Scientist: What is the target, and where does the binder sit?

Colleague: It is a protein annotated as containing an STE family kinase catalytic domain. The site is a largely hydrophobic patch of strands and neighboring loops. All structures and outcomes here are computed, not measured.

Scientist: The target's sequence is: MTTKQKSWPQLKTNGVTRTVFLVGKYAVKIPCVHHNYAMFIEGIRSNLAEGRFVGYDPRAPIARTLYSNRFGLLNIQERVRPVSRKNKLFRLSLQELCLGSDFFNRDFILDDPKPDNFGYTAENKLVKIDYGN

The starting 69-residue minibinder is: EEKAKMTREDFEPLAELIAAYFREVTRSSGGKYGAAFVVILLFFLALNGKDNPELLKEFLKEFKKYFKD

Predicted structure:
Amino acid sequence: MTTKQKSWPQLKTNGVTRTVFLVGKYAVKIPCVHHNYAMFIEGIRSNLAEGRFVGYDPRAPIARTLYSNRFGLLNIQERVRPVSRKNKLFRLSLQELCLGSDFFNRDFILDDPKPDNFGYTAENKLVKIDYGN
Amino acid sequence: EEKAKMTREDFEPLAELIAAYFREVTRSSGGKYGAAFVVILLFFLALNGKDNPELLKEFLKEFKKYFKD
Repeated sequence: MTTKQKSWPQLKTNGVTRTVFLVGKYAVKIPCVHHNYAMFIEGIRSNLAEGRFVGYDPRAPIARTLYSNRFGLLNIQERVRPVSRKNKLFRLSLQELCLGSDFFNRDFILDDPKPDNFGYTAENKLVKIDYGN
Repeated sequence: EEKAKMTREDFEPLAELIAAYFREVTRSSGGKYGAAFVVILLFFLALNGKDNPELLKEFLKEFKKYFKD
């Protein structure tokens, strides 16, 4: 198996507020421009909110935001493997994350707690992908 | 602490994905293309303005290929 098959470039347009370009080890997030002005503004707000975590403690259970434009037009985040919607152990894993985390309270972790909002790092650590609320 | 350090190997597929997205938006929405283009261009400038101006130039060159009709 080659490394190129593990890191397929992907375009994610299913988000309401952000469009995501997955390239190499990066997730590149921009405000969504294919809905309406309100959703574009919400995408800016979400990028700015995630940008407050640039340089945050690397042990925290988030996909690391590595760069955030000061105008909310561009974020670059660590690319992680999404949790499968068929993962029947996801809820247990999420509960264990809430109990073991010293960095974020339960409400932060469980805000919109669907599998799409979580993933696994290369070290198989469960992390939150979308934390721009 | 590591800054995002995208290389040409990352930028080439990124340019292709951005162009594909822009074409899809232009095909399905008549009036929003200028705004989408400007956002994508600002994206570039923000990403590479200080650290890698030559890579920014390469991306813009590659990106323009998808809009010459």

Each round alters the template, our best binder so far. Round one puts glycine in place of Ala4, phenylalanine in place of Leu17, tryptophan in place of Tyr21 and tyrosine in place of Phe43. Is that an improvement?

Colleague: No, it is a large predicted step backward, with no reliable pose. In the binder's first helix, Leu17 lies against the target's Pro9, Gln10 and Phe21, while Tyr21 hydrogen-bonds to the target's Thr19 and His34. Larger rings may not fit, and tryptophan lacks tyrosine's hydroxyl.

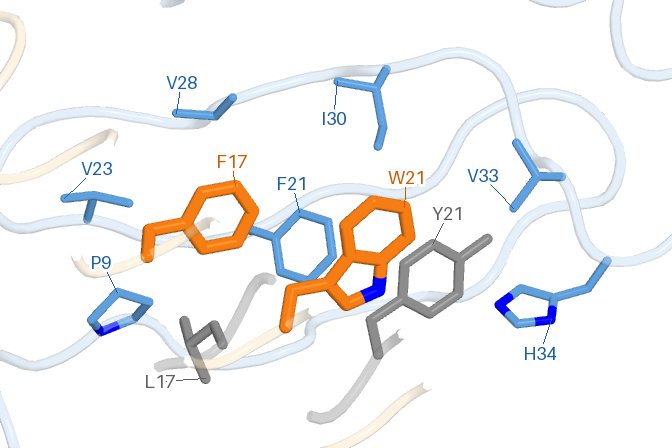
Tryptophan at 21 and phenylalanine at 17 near the target's Pro9, Phe21 and His34, with old side chains gray, new ones orange and target residues blue. The close-ups each come from a single predicted structure, whose polar contacts are dashed; the description keeps to bonds found in a majority of the models.

Scientist: Does proline in place of Glu2, with glycine in place of Phe44, hurt binding?

Colleague: Yes, predicted binding weakens, and the pose becomes uncertain. Glu2 only grazes the target and Phe44 has no stable contact, so contacts explain little. Glycine might destabilize the second helix.

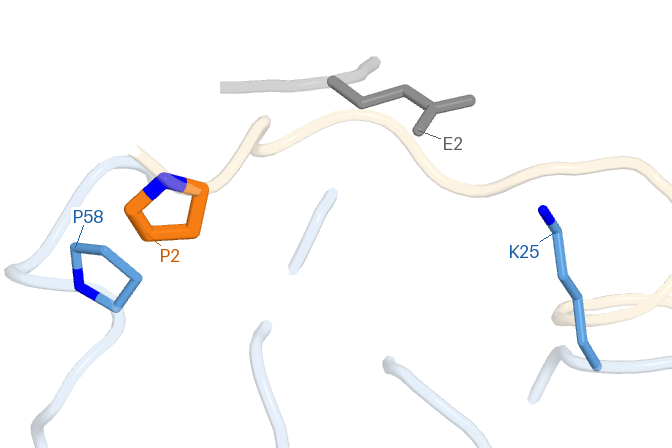
Proline at 2, overlaid on the template's pose, near the target's Lys25 and Pro58.

Scientist: Should phenylalanine in place of Ala4, tyrosine in place of Leu14, asparagine in place of Leu42 and threonine in place of Ala46 bind worse?

Colleague: Yes, far worse in the prediction, with no dependable placement. The template's Leu14 nestles against the target's Phe21, Val23 and Val28, and its Leu42 against Leu73. Polar groups may suit these greasy spots poorly.

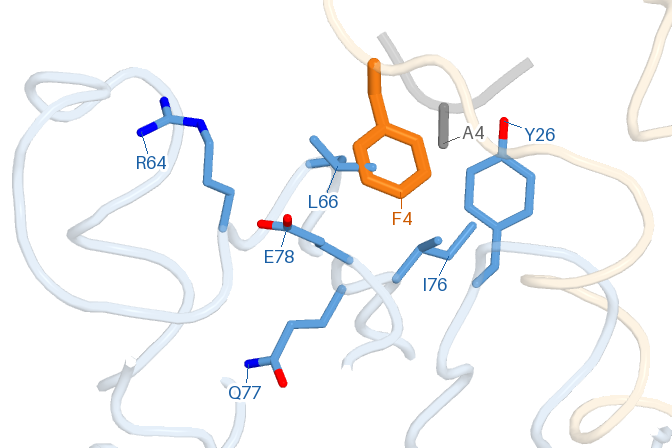
Phenylalanine at 4, overlaid on the template's pose, near the target's Tyr26, Leu66 and Ile76.

Scientist: Is it an improvement to have histidine in place of Ala4, tyrosine in place of Asp10, valine in place of Leu14 and glycine in place of Ala36?

Colleague: No, it is predicted to be much worse, and no clear pose emerges. Valine may not reach Leu14's partners, and both it and glycine favor helices less, but no single cause stands out.

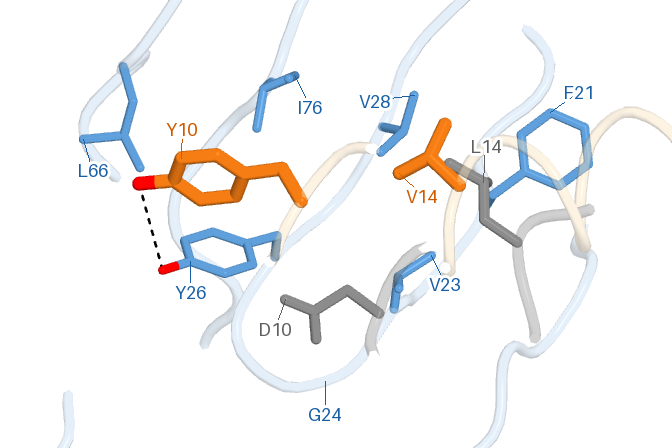
Valine at 14 and tyrosine at 10 near the target's Phe21, Val23 and Tyr26.

Scientist: Does binding suffer with isoleucine in place of Ala4, methionine in place of Ile18, alanine in place of Phe37 and glutamate in place of Leu47?

Colleague: No, it is predicted to improve, and this becomes the template. In the opening loop, Ile4 keeps alanine's contacts with the target's Leu66 and Ile76 and adds Tyr26 and Tyr67. Glu47 hydrogen-bonds to that Tyr67, where leucine had no steady partner. Met18 keeps the contact with the target's Phe21, and Ala37 has none. The pose also shifts, so the credit cannot be divided.

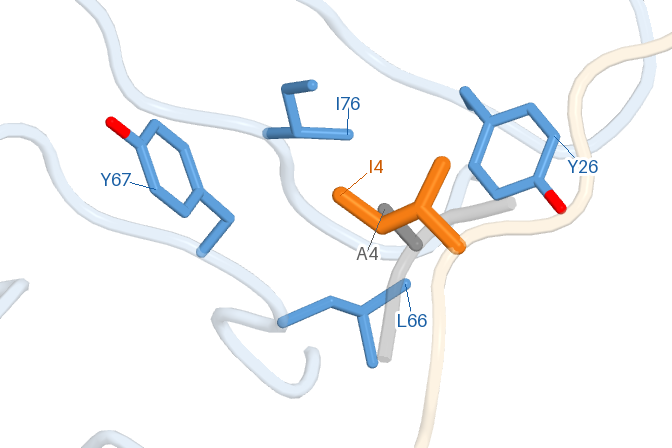
Isoleucine at 4 with the target's Tyr26, Leu66, Tyr67 and Ile76.

Scientist: Should phenylalanine in place of Leu14 and arginine in place of Glu47 bind worse?

Colleague: Yes, far worse by prediction. Arg47 loses the bond to the target's Tyr67. Phe14 keeps leucine's partners, but the binder's Met6, Asp10 and Pro13 lose contacts, perhaps because the ring props the helix away.

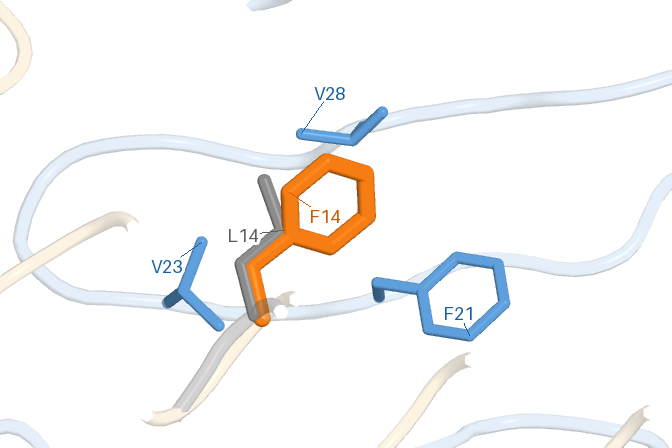
Phenylalanine at 14 with the target's Phe21, Val23 and Val28.

Scientist: Are tyrosine in place of Leu14 and phenylalanine in place of Ile40 an improvement?

Colleague: No, they bring a large predicted loss and no trustworthy pose. Ile40, in the second helix, rests on the target's Ile30. Both substitutions add bulk where space may be limited.

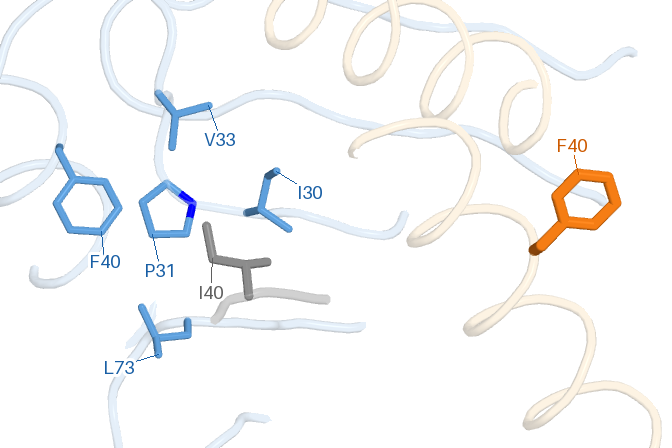
Phenylalanine at 40, overlaid on the template's pose, near the target's Ile30, Pro31 and Leu73.

Scientist: Do glycine in place of Leu17 and leucine in place of Phe22 hurt?

Colleague: Yes, severely in the model, which finds no settled pose. Glycine removes the side chain covering the target's Pro9 and Phe21, and leucine may not match Phe22's reach to the target's Ile30 and Val33.

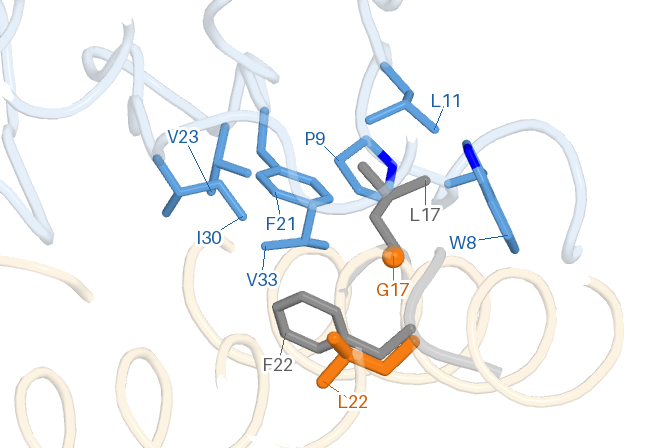
Glycine at 17 and leucine at 22 near the target's Pro9, Phe21, Ile30 and Val33.

Scientist: Should histidine in place of Lys5 bind worse?

Colleague: No, it is expected to bind about the same, so the template stays. Both residues hydrogen-bond to the target's Tyr26 through their backbone, which probably explains the tolerance.

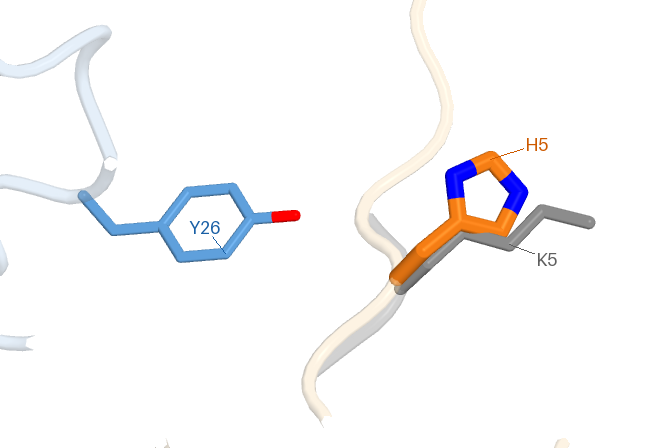
Histidine at 5 beside the target's Tyr26.

Scientist: Would isoleucine in place of Lys5, lysine in place of Leu14, isoleucine in place of Tyr21 and serine in place of Asn48 be an improvement?

Colleague: No, the prediction is far poorer, and the pose is unresolved. Lysine brings charge to a hydrophobic patch, and isoleucine cannot make Tyr21's side-chain hydrogen bonds. Either could be costly.

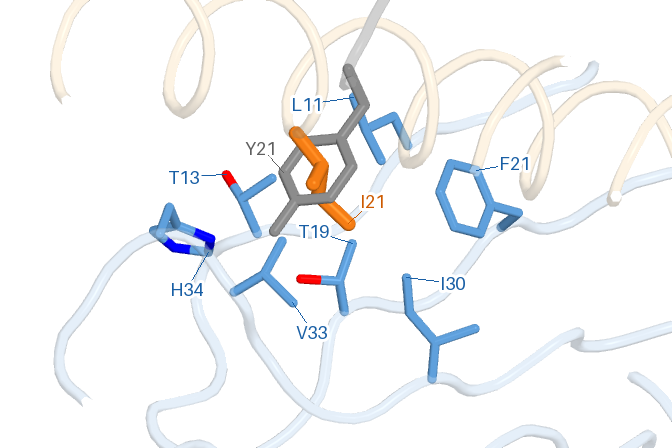
Isoleucine at 21, overlaid on the template's pose, near the target's Thr19, Phe21 and His34.

Scientist: Do proline in place of Val25 and methionine in place of Phe44 hurt?

Colleague: Yes, predicted binding drops sharply, with no convincing pose. In this template, Val25 touches the target's Val33, and Phe44 its Leu74. Proline lacks the backbone hydrogen a helix needs, so it may distort the first helix.

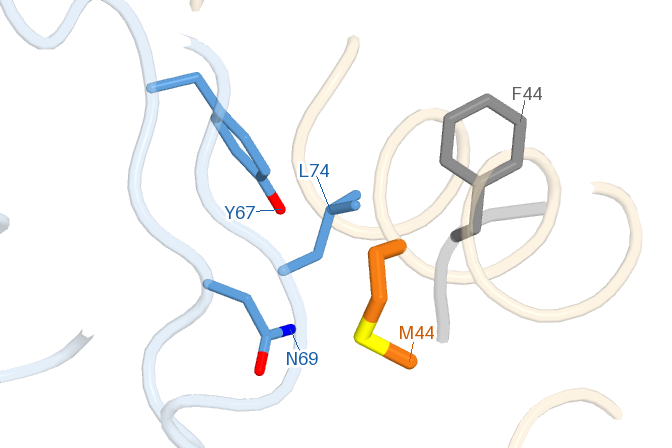
Methionine at 44 near the target's Tyr67, Asn69 and Leu74.

Scientist: Should phenylalanine in place of Ala36 bind worse?

Colleague: No, the prediction is about level, and we keep alanine. Both touch the target's Phe40, so the ring apparently fits without adding much.

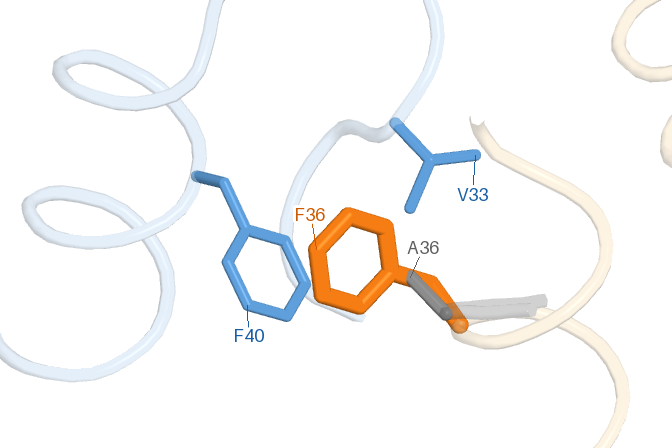
Phenylalanine at 36 near the target's Val33 and Phe40.

Scientist: Is it an improvement to put tryptophan in place of Glu2, glutamine in place of Lys5, tyrosine in place of Phe22 and glutamate in place of Tyr33?

Colleague: No, it is a predicted step backward. Trp2 loses glutamate's salt bridge with the target's Arg64, and Tyr22 loses the packing on its Ile30 and Val33. Glu33 keeps the target's Val33 but lets go of His35 and Asn36. Gln5 preserves the backbone bond.

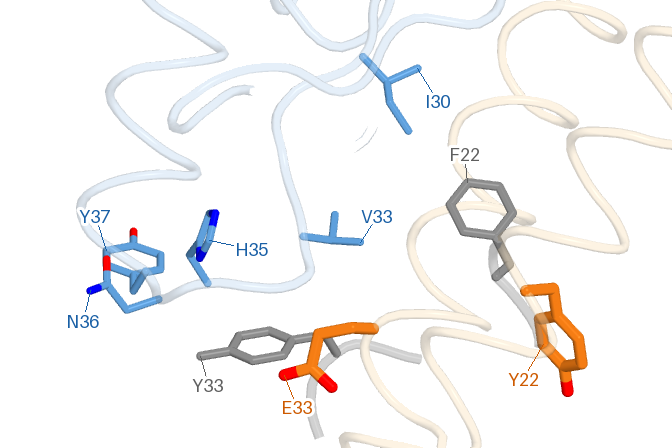
Glutamate at 33 and tyrosine at 22 near the target's Ile30, Val33, His35 and Asn36.

Scientist: Do arginine in place of Ser29 and leucine in place of Asn48 hurt?

Colleague: No, they help in the prediction, and both enter the template. Serine, in the loop between the helices, had no steady contact. The longer arginine lies against the target's His34 and hydrogen-bonds to its backbone. Leu48 has no lasting contact, so arginine seems the likelier contributor, though it is not tested alone.

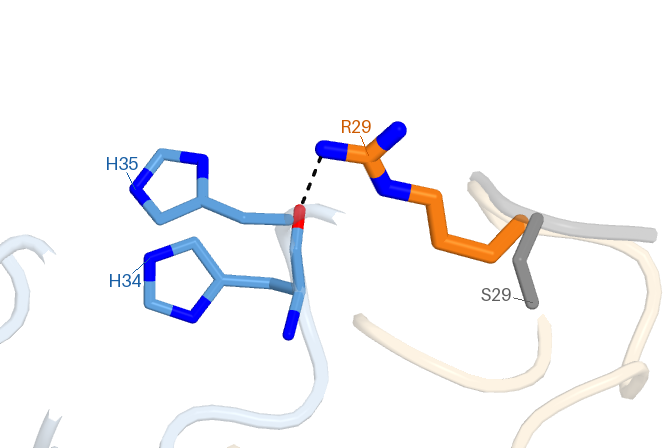
Arginine at 29 with the target's His34 and His35.

Scientist: Should methionine in place of Tyr33 bind worse?

Colleague: No, it is expected to bind better, and it joins the template. Tyrosine touched the target's Val33 and hydrogen-bonded to the backbone of its His35. Methionine gives up that bond but contacts the target's Val33, Asn36, Tyr37 and Phe40, and the binder's Lys32 and Ala37 gain contacts too. A flexible hydrophobic chain seems to settle better here.

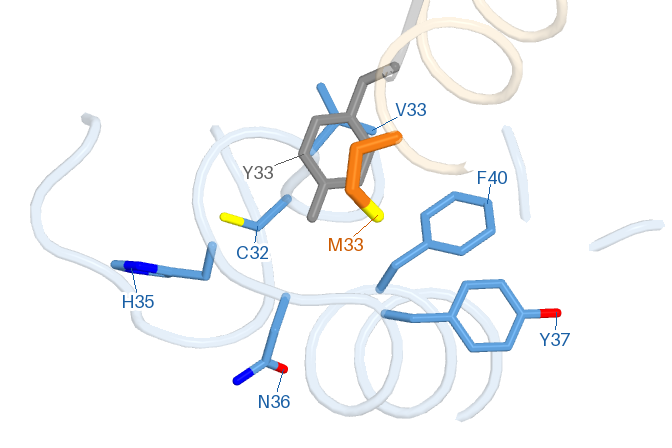
Methionine at 33 with the target's Val33, Asn36, Tyr37 and Phe40.

Scientist: Are phenylalanine in place of Ala36 and valine in place of Ile40 an improvement?

Colleague: No, they are predicted to be roughly equal, so the template stands. Phe36 adds the target's Tyr37, while the shorter Val40 loses its Pro31 and Leu73, and some other contacts fade. Gains and losses may cancel.

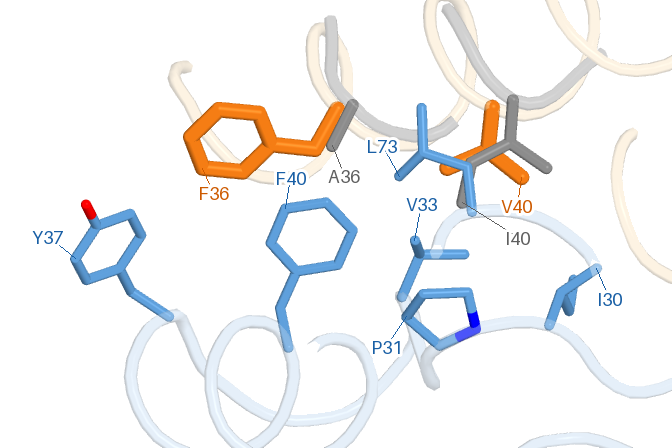
Valine at 40 and phenylalanine at 36 near the target's Ile30, Tyr37 and Phe40.

Scientist: Does binding suffer with leucine in place of Lys3, glutamate in place of Asp10, phenylalanine in place of Leu14 and proline in place of Glu47?

Colleague: Yes, by a wide predicted margin. Leu3 stays peripheral and Glu10 reaches the target's Gly24. Pro47 gains packing but loses the hydrogen bond to the target's Tyr67. With Phe14 present, the binder's Pro13 again leaves the target's Val23, suggesting crowding.

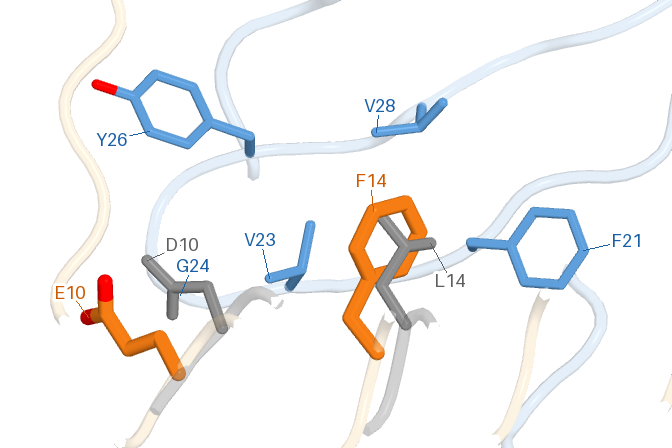
Phenylalanine at 14 and glutamate at 10 near the target's Phe21, Val23 and Gly24.

Scientist: Which design is best overall?

Colleague: The one from round fifteen, predicted to bind far better than the start. It carries Ile4, Met18, Arg29, Met33, Ala37, Glu47 and Leu48.

Its sequence is: EEKIKMTREDFEPLAELMAAYFREVTRSRGGKMGAAAVVILLFFLAELGKDNPELLKEFLKEFKKYFKD

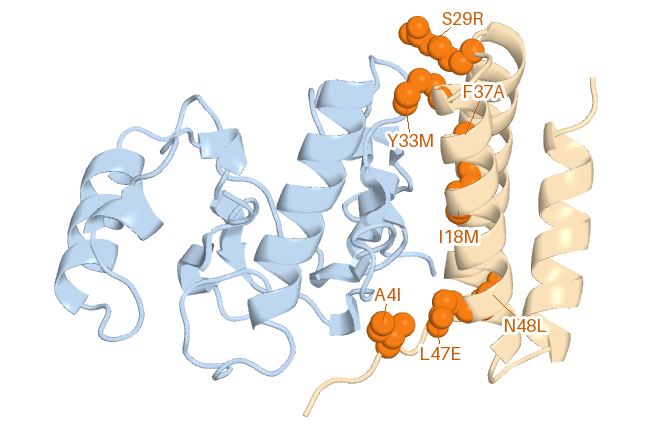
The final complex, with the target pale blue, the binder pale orange and side chains that differ from the start as orange spheres.

Scientist: What does this target want from a binder?

Colleague: The predictions favor hydrophobic side chains of the right size. Binder Leu14, Leu17 and Met18 cover the area around the target's Phe21, Ile4 meets its Leu66 and Ile76, and Phe22 and Ile40 meet its Ile30. Flexible Met33, the only gain shown by a lone substitution, reaches the target's Tyr37 and Phe40.

They also favor polar anchors: binder Tyr21 to the target's Thr19 and His34, Arg29 to the His34 backbone, Glu47 to Tyr67 and Glu2 to Arg64. Binder positions 5 and 36 tolerate some variation.

They disfavor replacing Leu14, Leu17, Tyr21, Phe22 or Glu47, and putting glycine or proline in the helices, although those warnings all rest on combined substitutions.